The target is ATP synthase subunit delta.

Target sequence: MPVAETSQGTSGVAERYASSLFELALEAGTVEAVQVELDKFGALLDESDDLKRLVASPVFSAEDQFKAISAICEKAGIAGLAVNFLKVVANNRRLFAVPGMIRAYRTIAAAHRGEITAEVTSAHALDEAQETELKAALKSVTGKDVAISVTVDPSILGGLIVKVGSRQIDTSLRTKLSTLKLALKEVG

Starting nanobody, numbered sequentially along the chain: QVQLVESGGGMVQPGGSLRLSCAASGFTLSYFGMSWVRRAPGKGPEWVSTIDEEDDSTSYADSVKGRFTISRDNAKNTLYLQMNSLKPEDTALYYCARISPFPPDPRFSHWGQGTQVTVSS

The predicted pose of the binder on its target:
């Protein structure tokens, strides 16, 4: 079954790395476990300015990044194929792309489970309740479980930009989202 | 299921040419490094050639440089080995192998069944 390309926030490098990781995880029967481990690392990245700087800054050598990633994963309990993957990414000077790799892996895994992926751009961060309501609205329109990838862009004028797969939403999805007070209000 | 199936072997005279194919199924060939390895009668495995997954750069054992060319066709999910100027010393069972991208796994994670190449007058 062809997999639709992810649209926003994914590079060709990120997709290549995530695809090879997914195929190995599938062979090992660890697709979900690897996703959990990558999500742990993503959460650390969201909560730590020091980690964001480590993965993004050109001033660190690949050796320094490798050592730091190894130590962080050990302390966080990130193990197995996921830690081996992160170490290789560090060694290859690709840590800057890890957020995109996590998103690409999530999209590939969702497609494997028969889910669809929606890319959502919002003026403000969505809380857990808002994400749950958005998923429900998307499921109501599409008839399938939906994995959401959210990007915050304060420069958009109100509302949400939603892409399902590689295409932007159709009219019926826009209409359904327009009737959801919580999902559309307070977006400036 | 991951499978690698070699073909294209046969009997050829010294100085002749053969092209080996390795059909991959169960995985996407372009996402992995791939190698050819050969085993001559009564000898252990000998690395022949590798093609890298990131930039398709190639490397060769000294014994085959300038005579053999590794390549792949990603649309057909197939690896090739073009063998020119064949010598009796090239007589061997030739295997294609997939390289593990994330150590500490074994360097070669999967192998084909092999295809026989015999070079004799």
């Amino acid at each position: 079954m062809p997999v639709a390309e992810t649209s926003q926030g994914t590079s060709g490098v990120a997709e290549r790395y995530a695809s090879s990781l997914f195929e190995l995880a599938l062979e090992a029967g660890t697709v979900e476990a690897v996703q959990v481990e990558l999500d742990k690392f993503g959460a650390l990245l969201d909560e730590s300015d020091d980690l964001k700087r480590l993965v993004a800054s050109p001033v660190f050598s690949a050796e320094d990044q490798f050592k730091a990633i190894s130590a962080i994963c050990e302390k966080a309990g990130i193990a197995g194929l996921a830690v081996n993957f992160l170490k290789v990414v560090a060694n290859n000077r690709r840590l800057f792309a890890v957020p995109g790799m996590i998103r690409a892996y999530r999209t590939i895994a969702a497609a494997h489970r028969g889910e669809i992926t929606a890319e959502v751009t919002s003026a403000h961060a969505l809380d857990e309740a808002q994400e749950t309501e958005l998923k429900a609205a998307l499921k109501s329109v599409t008839g399938k479980d939906v994995a959401i990838s959210v990007t915050v862009d304060p420069s958009i004028l109100g509302g949400l930009i939603v892409k399902v797969g590689s295409r932007q939403i159709d009219t019926s999805l826009r209409t359904k989202l327009s009737t959801l007070k919580l999902a559309l209000k307070e977006v400036g | 299921q991951v499978q690698l199936v070699e073909s294209g072997g046969g009997m050829v005279q010294p100085g002749g040419s053969l092209r080996l194919s390795c059909a991959a199924s169960g995985f996407t060939l372009s996402y992995f490094g791939m190698s050819w390895v050969r085993r001559a009668p009564g000898k252990g495995p000998e690395w022949v050639s590798t093609i890298d997954e990131e930039d398709d750069s190639t490397s060769y054992a000294d014994s085959v440089k300038g005579r053999f060319t590794i390549s792949r066709d990603n649309a057909k999910n197939t690896l090739y080995l073009q063998m020119n100027s064949l010598k009796p010393e090239d007589t061997a069972l030739y295997y294609c192998a997939r390289i593990s991208p994330f150590p500490p796994d074994p360097r070669f994670s999967h192998w084909g069944q092999g295809t026989q190449v015999t070079v004799s007058s």

All structures and binding effects described here are computed, and none has been measured.

What does F108Y do, adding a hydroxyl to a ring in the binder's CDR3 that has no lasting contact with the target?

Predicted binding is reduced, and the starting design remains the incumbent, the best design so far. The mutant cannot be placed reliably on the target, so no contact explains the loss.

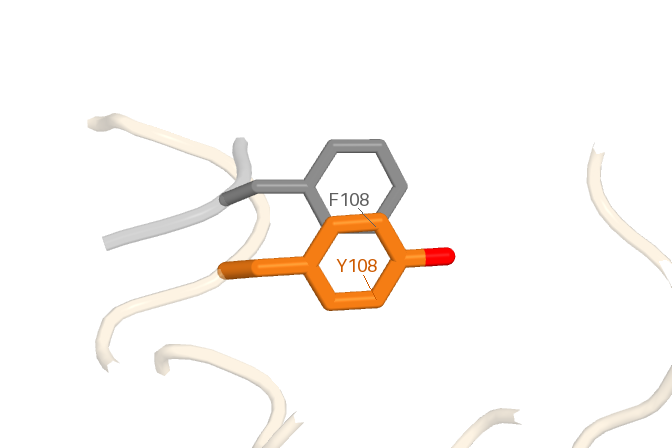
F108Y, with no target residue near enough to draw; close-ups show the old side chain in gray, the new one in orange and target residues in blue. In every panel, a dashed line is a polar contact in that particular model; the text counts only contacts that most of the models share.

How does F102Y/P104T fare? In CDR3, F102 rests against target L21, L24, L81, N84, F85 and V88, while P104 grazes target N84.

Computed binding goes down sharply, and no dependable binding mode emerges. The patch around F102 is mostly hydrophobic and may offer a tyrosine hydroxyl no partner. Losing the proline could also loosen the loop, so neither replacement can be blamed alone.

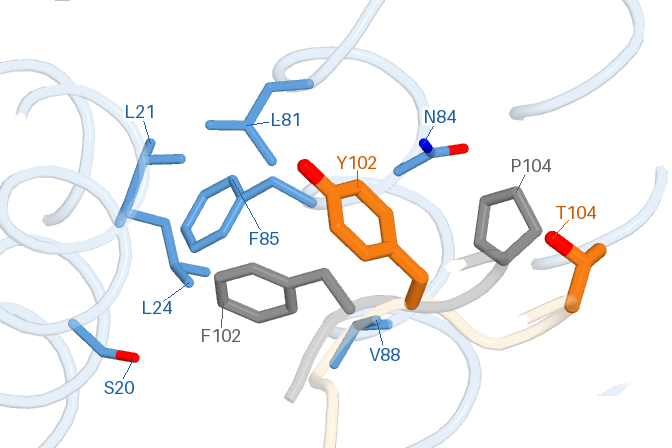
F102Y/P104T with target S20, L21, L24, L81, N84, F85 and V88.

What follows from Y31L/D56G, given that Y31 in CDR1 lies against target S19, S20 and E23, and D56 in CDR2 makes no regular contact?

Predicted binding is improved, and this mutant becomes the incumbent. L31 still meets target S19 and E23 and forms a backbone hydrogen bond with target S20, which binder F102 now touches too. G56 stays out of contact. The smaller leucine may let the binder settle against the helix, though the glycine could also contribute.

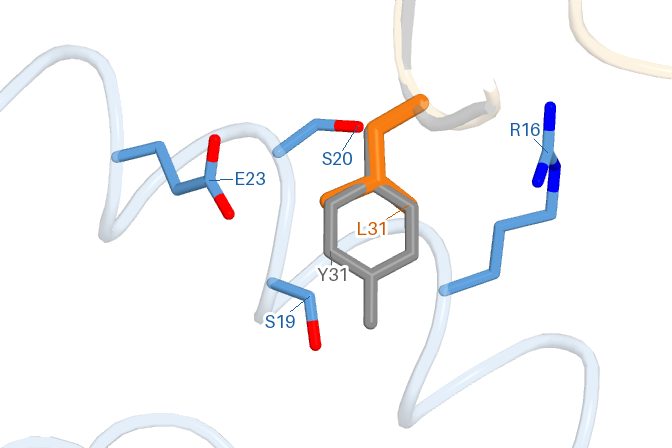
Y31L with target R16, S19, S20 and E23.

What happens with F102D, which puts a carboxylate where the binder's ring meets target S20, L21, L24, L81, N84, F85 and V88?

Predicted binding is greatly reduced. The mutant has no reliable placement, probably because aspartate covers little of this greasy surface and its charge is costly to remove from water.

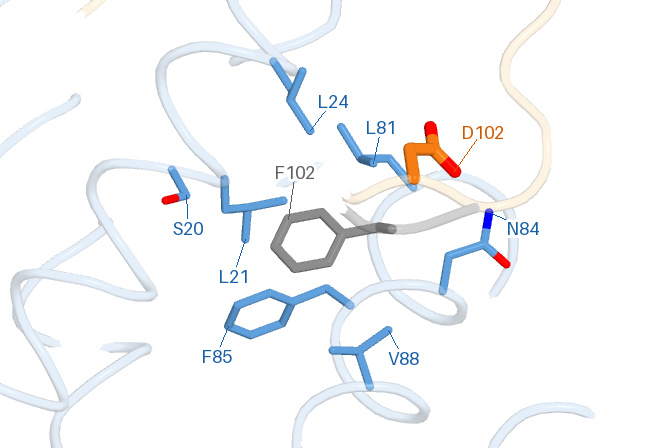
F102D overlaid on the earlier design's pose, with target S20, L21, L24, L81, N84, F85 and V88.

S109 in CDR3 has no consistent partner on the target. What is the effect of S109D?

Computed binding goes up, so D109 is carried forward. The aspartate only brushes target L24, too little to explain the gain. An effect on the loop's shape or local charge is possible.

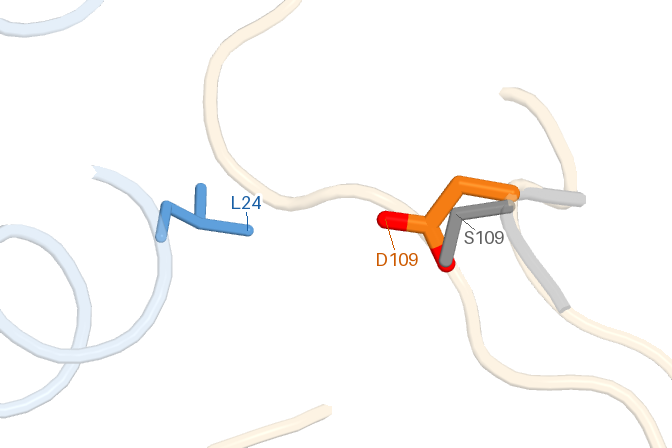
S109D with target L24.

How does CDR1 respond to T28L/L31Q? T28 hydrogen-bonds to target E23, including through the backbone, while L31 touches target S19 and E23 and has a backbone hydrogen bond with target S20.

Computed binding goes down steeply, leaving the complex poorly defined. Leucine lacks the threonine hydroxyl that can bond to a glutamate, and glutamine makes position 31 more polar. Either change could unsettle CDR1's hold on the helix.

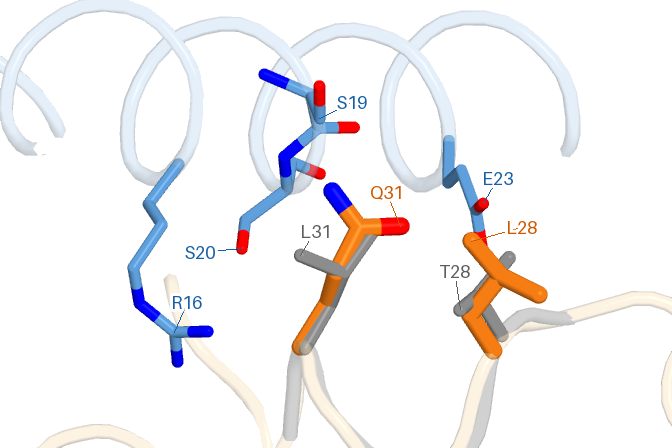
T28L/L31Q overlaid on the earlier design's pose, with target R16, S19, S20 and E23.

What about R107T, which removes a positive charge from a CDR3 position with no persistent target contact?

Predicted binding is reduced by a large margin. T107 makes no contact either, but binder F102 loses one that it has with target Y17 in the incumbent. The arginine may therefore help hold the loop in shape, although this is only an inference.

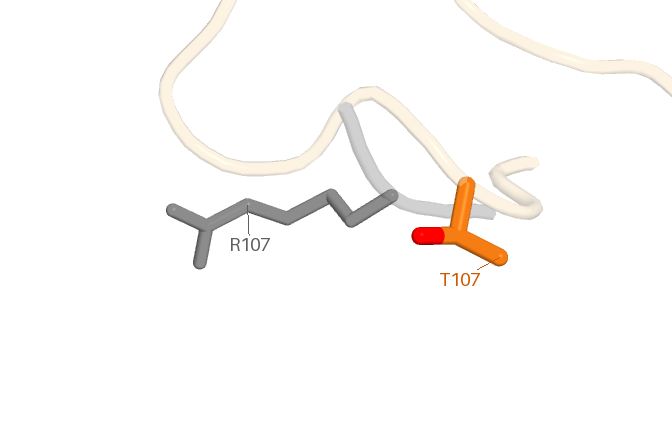
R107T, with no target residue near enough to draw.

What does F102T do, exchanging the ring that touches target Y17, S20, L21, L24, N84, F85 and V88 for a short, branched side chain?

Computed binding goes far down, and the mutant finds no convincing position on the target. Threonine is neutral, so charge alone cannot account for the losses here. The patch seems to need a large nonpolar surface, which neither threonine nor aspartate supplies.

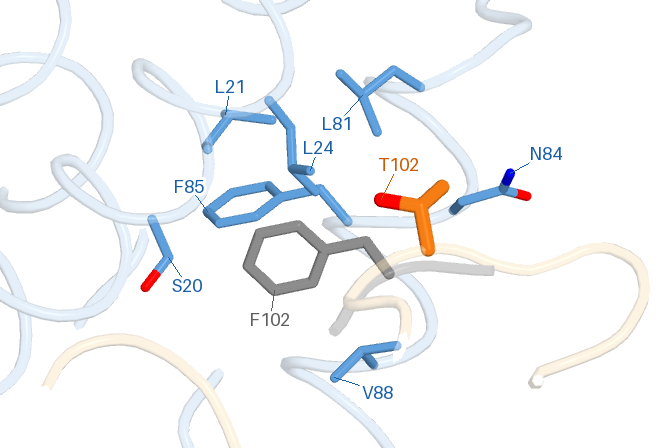
F102T overlaid on the earlier design's pose, with target S20, L21, L24, L81, N84, F85 and V88.

In the incumbent's CDR3, P103 only skims target N84 and V88. How does P103S compare?

It improves predicted binding and joins the incumbent. S103 has just a glancing contact with target V88, so the contacts give no clear reason. Releasing proline's backbone constraint might help the neighboring F102 sit more comfortably.

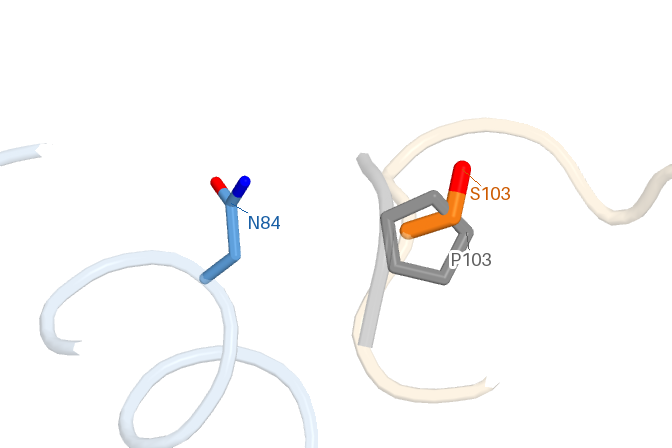
P103S with target N84.

What comes of D105S, which neutralizes a CDR3 residue that does not regularly reach the target?

Predicted binding is essentially unchanged, and the incumbent keeps D105. The serine also stays out of contact, suggesting that this charge matters little here.

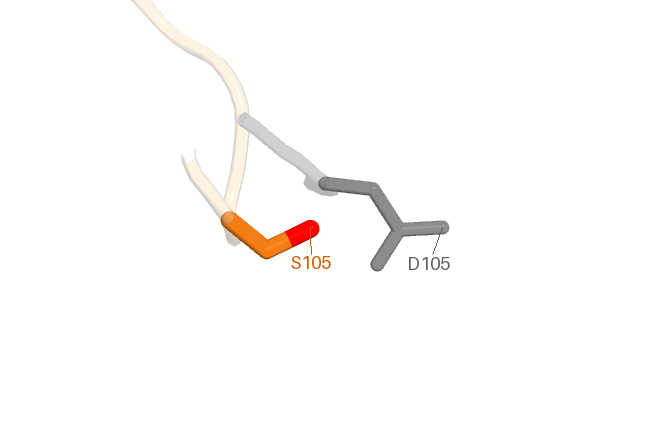
D105S, with no target residue near enough to draw.

How does D52G/E54D play out in CDR2? D52 has no stable target contact, whereas E54 forms salt bridges with target R16 and R94, and both leans on and hydrogen-bonds to target Y17.

Computed binding goes down, and the incumbent stands. D54 merely grazes target R16, with the salt bridges and hydrogen bond gone, and G52 makes no contact. Aspartate keeps the charge but is a methylene shorter, so it probably cannot reach the same partners. The glycine may share the blame.

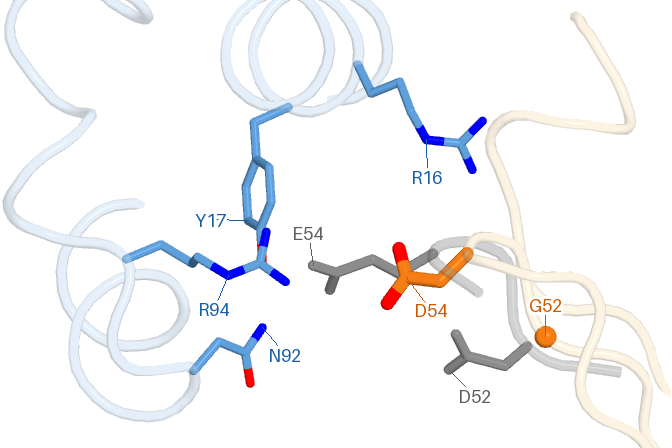
D52G/E54D with target R16, Y17, N92 and R94.

With serine now at binder position 103, what does F102T do? The ring it replaces contacts target Y17, S20, L21, L24, L81, F85 and V88.

Once more, predicted binding is greatly reduced, with no trustworthy bound arrangement. Any flexibility gained next door apparently cannot make up for the missing ring.

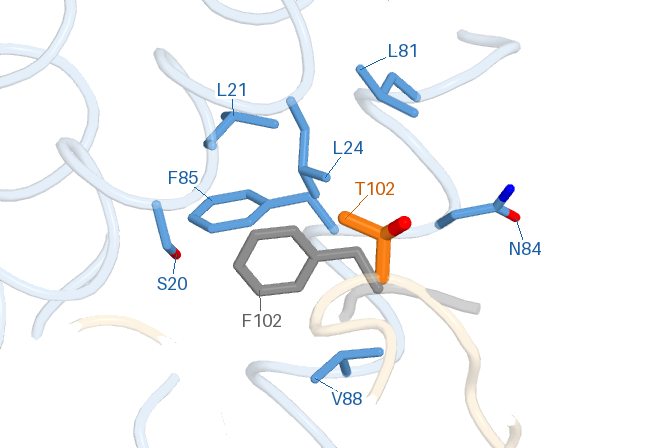
F102T with target S20, L21, L24, L81, N84, F85 and V88.

What results from L31Y/S103F/D105P? L31 sits against target S19, S20 and E23, with a backbone hydrogen bond to S20. S103 brushes target V88, and D105 has no regular partner.

Computed binding goes down a long way. Y31 keeps the leucine's contacts, so that hydrogen bond does not require leucine. F103 skims target N84, P105 makes no contact, and binder F102 gains target N84 while losing target Y17. A bulky ring and a new proline may shift CDR3, but the replacements cannot be judged separately.

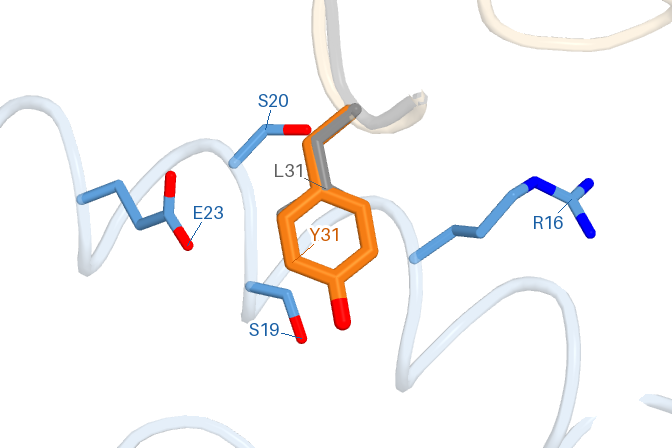
L31Y with target R16, S19, S20 and E23.

How does L31I/E53T/F102L fare? L31 contacts target S19, S20 and E23, E53 lightly touches target R16, and F102 covers target Y17, S20, L21, L24, L81, F85 and V88.

Predicted binding is strongly reduced, and the mutant's placement is uncertain. Leucine is hydrophobic but lacks phenylalanine's broad, flat face. That explanation would fit the other results at position 102, although the replacements at 31 and 53 may also matter.

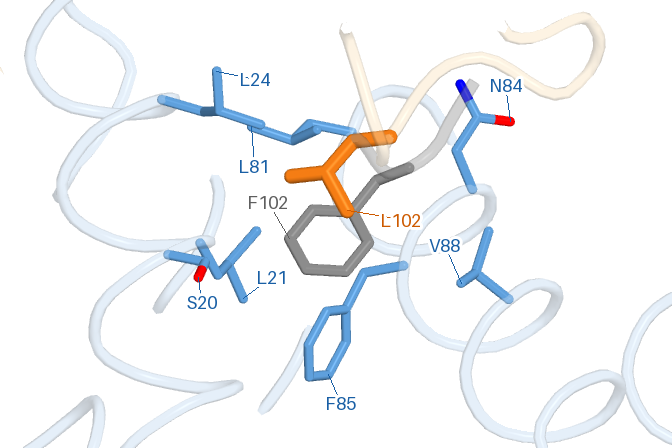
F102L overlaid on the earlier design's pose, with target S20, L21, L24, L81, N84, F85 and V88.

What happens with S100N/D105S/F108Y, at CDR3 positions that all lack a lasting target contact?

Computed binding goes up, and the mutant takes over as incumbent. N100 just reaches target L24, while S105 and Y108 remain out of contact, which hardly explains the gain. Alone, D105S was neutral and F108Y was unfavorable in the starting design. S100N may be responsible, but it is not tested by itself, and the others may act differently in this setting.

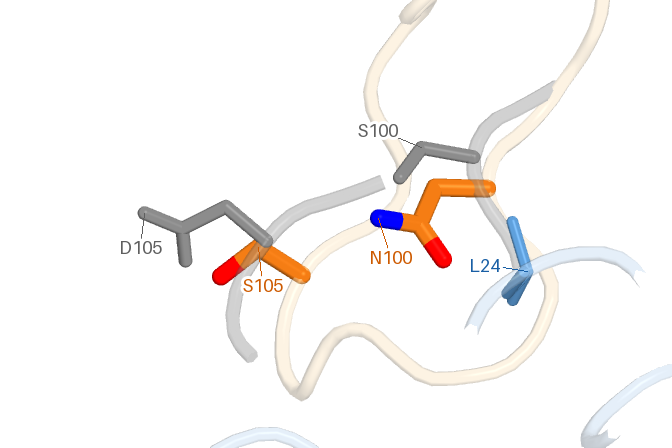
S100N/D105S with target L24.

Binder D109 lies near the similarly charged target E27. What is the effect of D109M?

Predicted binding is reduced, so the aspartate stays. M109 rests on target L24, while binder F102 picks up target L81 and N84 and loses target Y17. Removing a repulsion and adding hydrophobic contact would usually help, but a shift in how CDR3 sits may outweigh both.

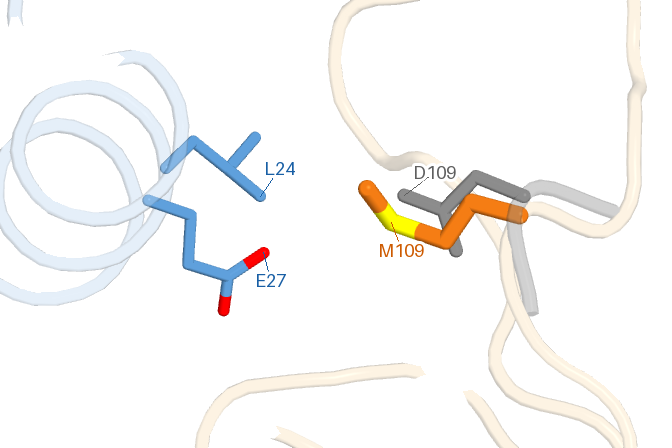
D109M with target L24 and E27.

The best design overall carries Y31L/D56G/S100N/P103S/D105S/F108Y/S109D. Its predicted binding is greatly improved over the start, and its interface is modelled with confidence.

Final sequence: QVQLVESGGGMVQPGGSLRLSCAASGFTLSLFGMSWVRRAPGKGPEWVSTIDEEDGSTSYADSVKGRFTISRDNAKNTLYLQMNSLKPEDTALYYCARINPFSPSPRYDHWGQGTQVTVSS

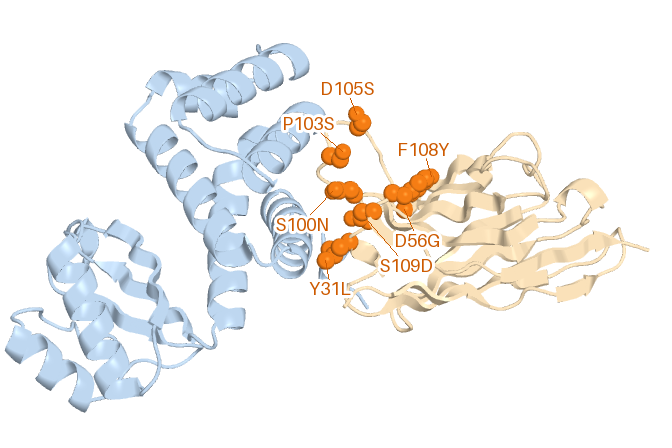
The whole final complex, with the target in pale blue, the binder in pale orange and side chains that differ from the start as orange spheres.

Above all, the predictions favor phenylalanine at binder position 102, set into the helical patch of target Y17, S20, L21, L24, F85 and V88. Nearby, the binder's nonpolar F32 and P101 cover target L24, and L31 lies along target S19, S20 and E23. Polar partners complete the modelled interface: T28 hydrogen-bonds to target E23, the long acidic E54 bridges to target R16 and R94, and the basic R98 pairs with target E27, which framework V2 also touches. Of these, V2, F32, R98 and P101 are never varied.

The predictions also favor R107, S103 and D109 in the binder, despite their scant direct contact. They disfavor small polar or charged residues at 102 and, less certainly because other replacements came with them, tyrosine or leucine there, a shorter acid at 54 and loss of the hydroxyl at 28. CDR3 changes that draw F102 away from target Y17 also go with reduced predicted binding, even when they add contacts elsewhere.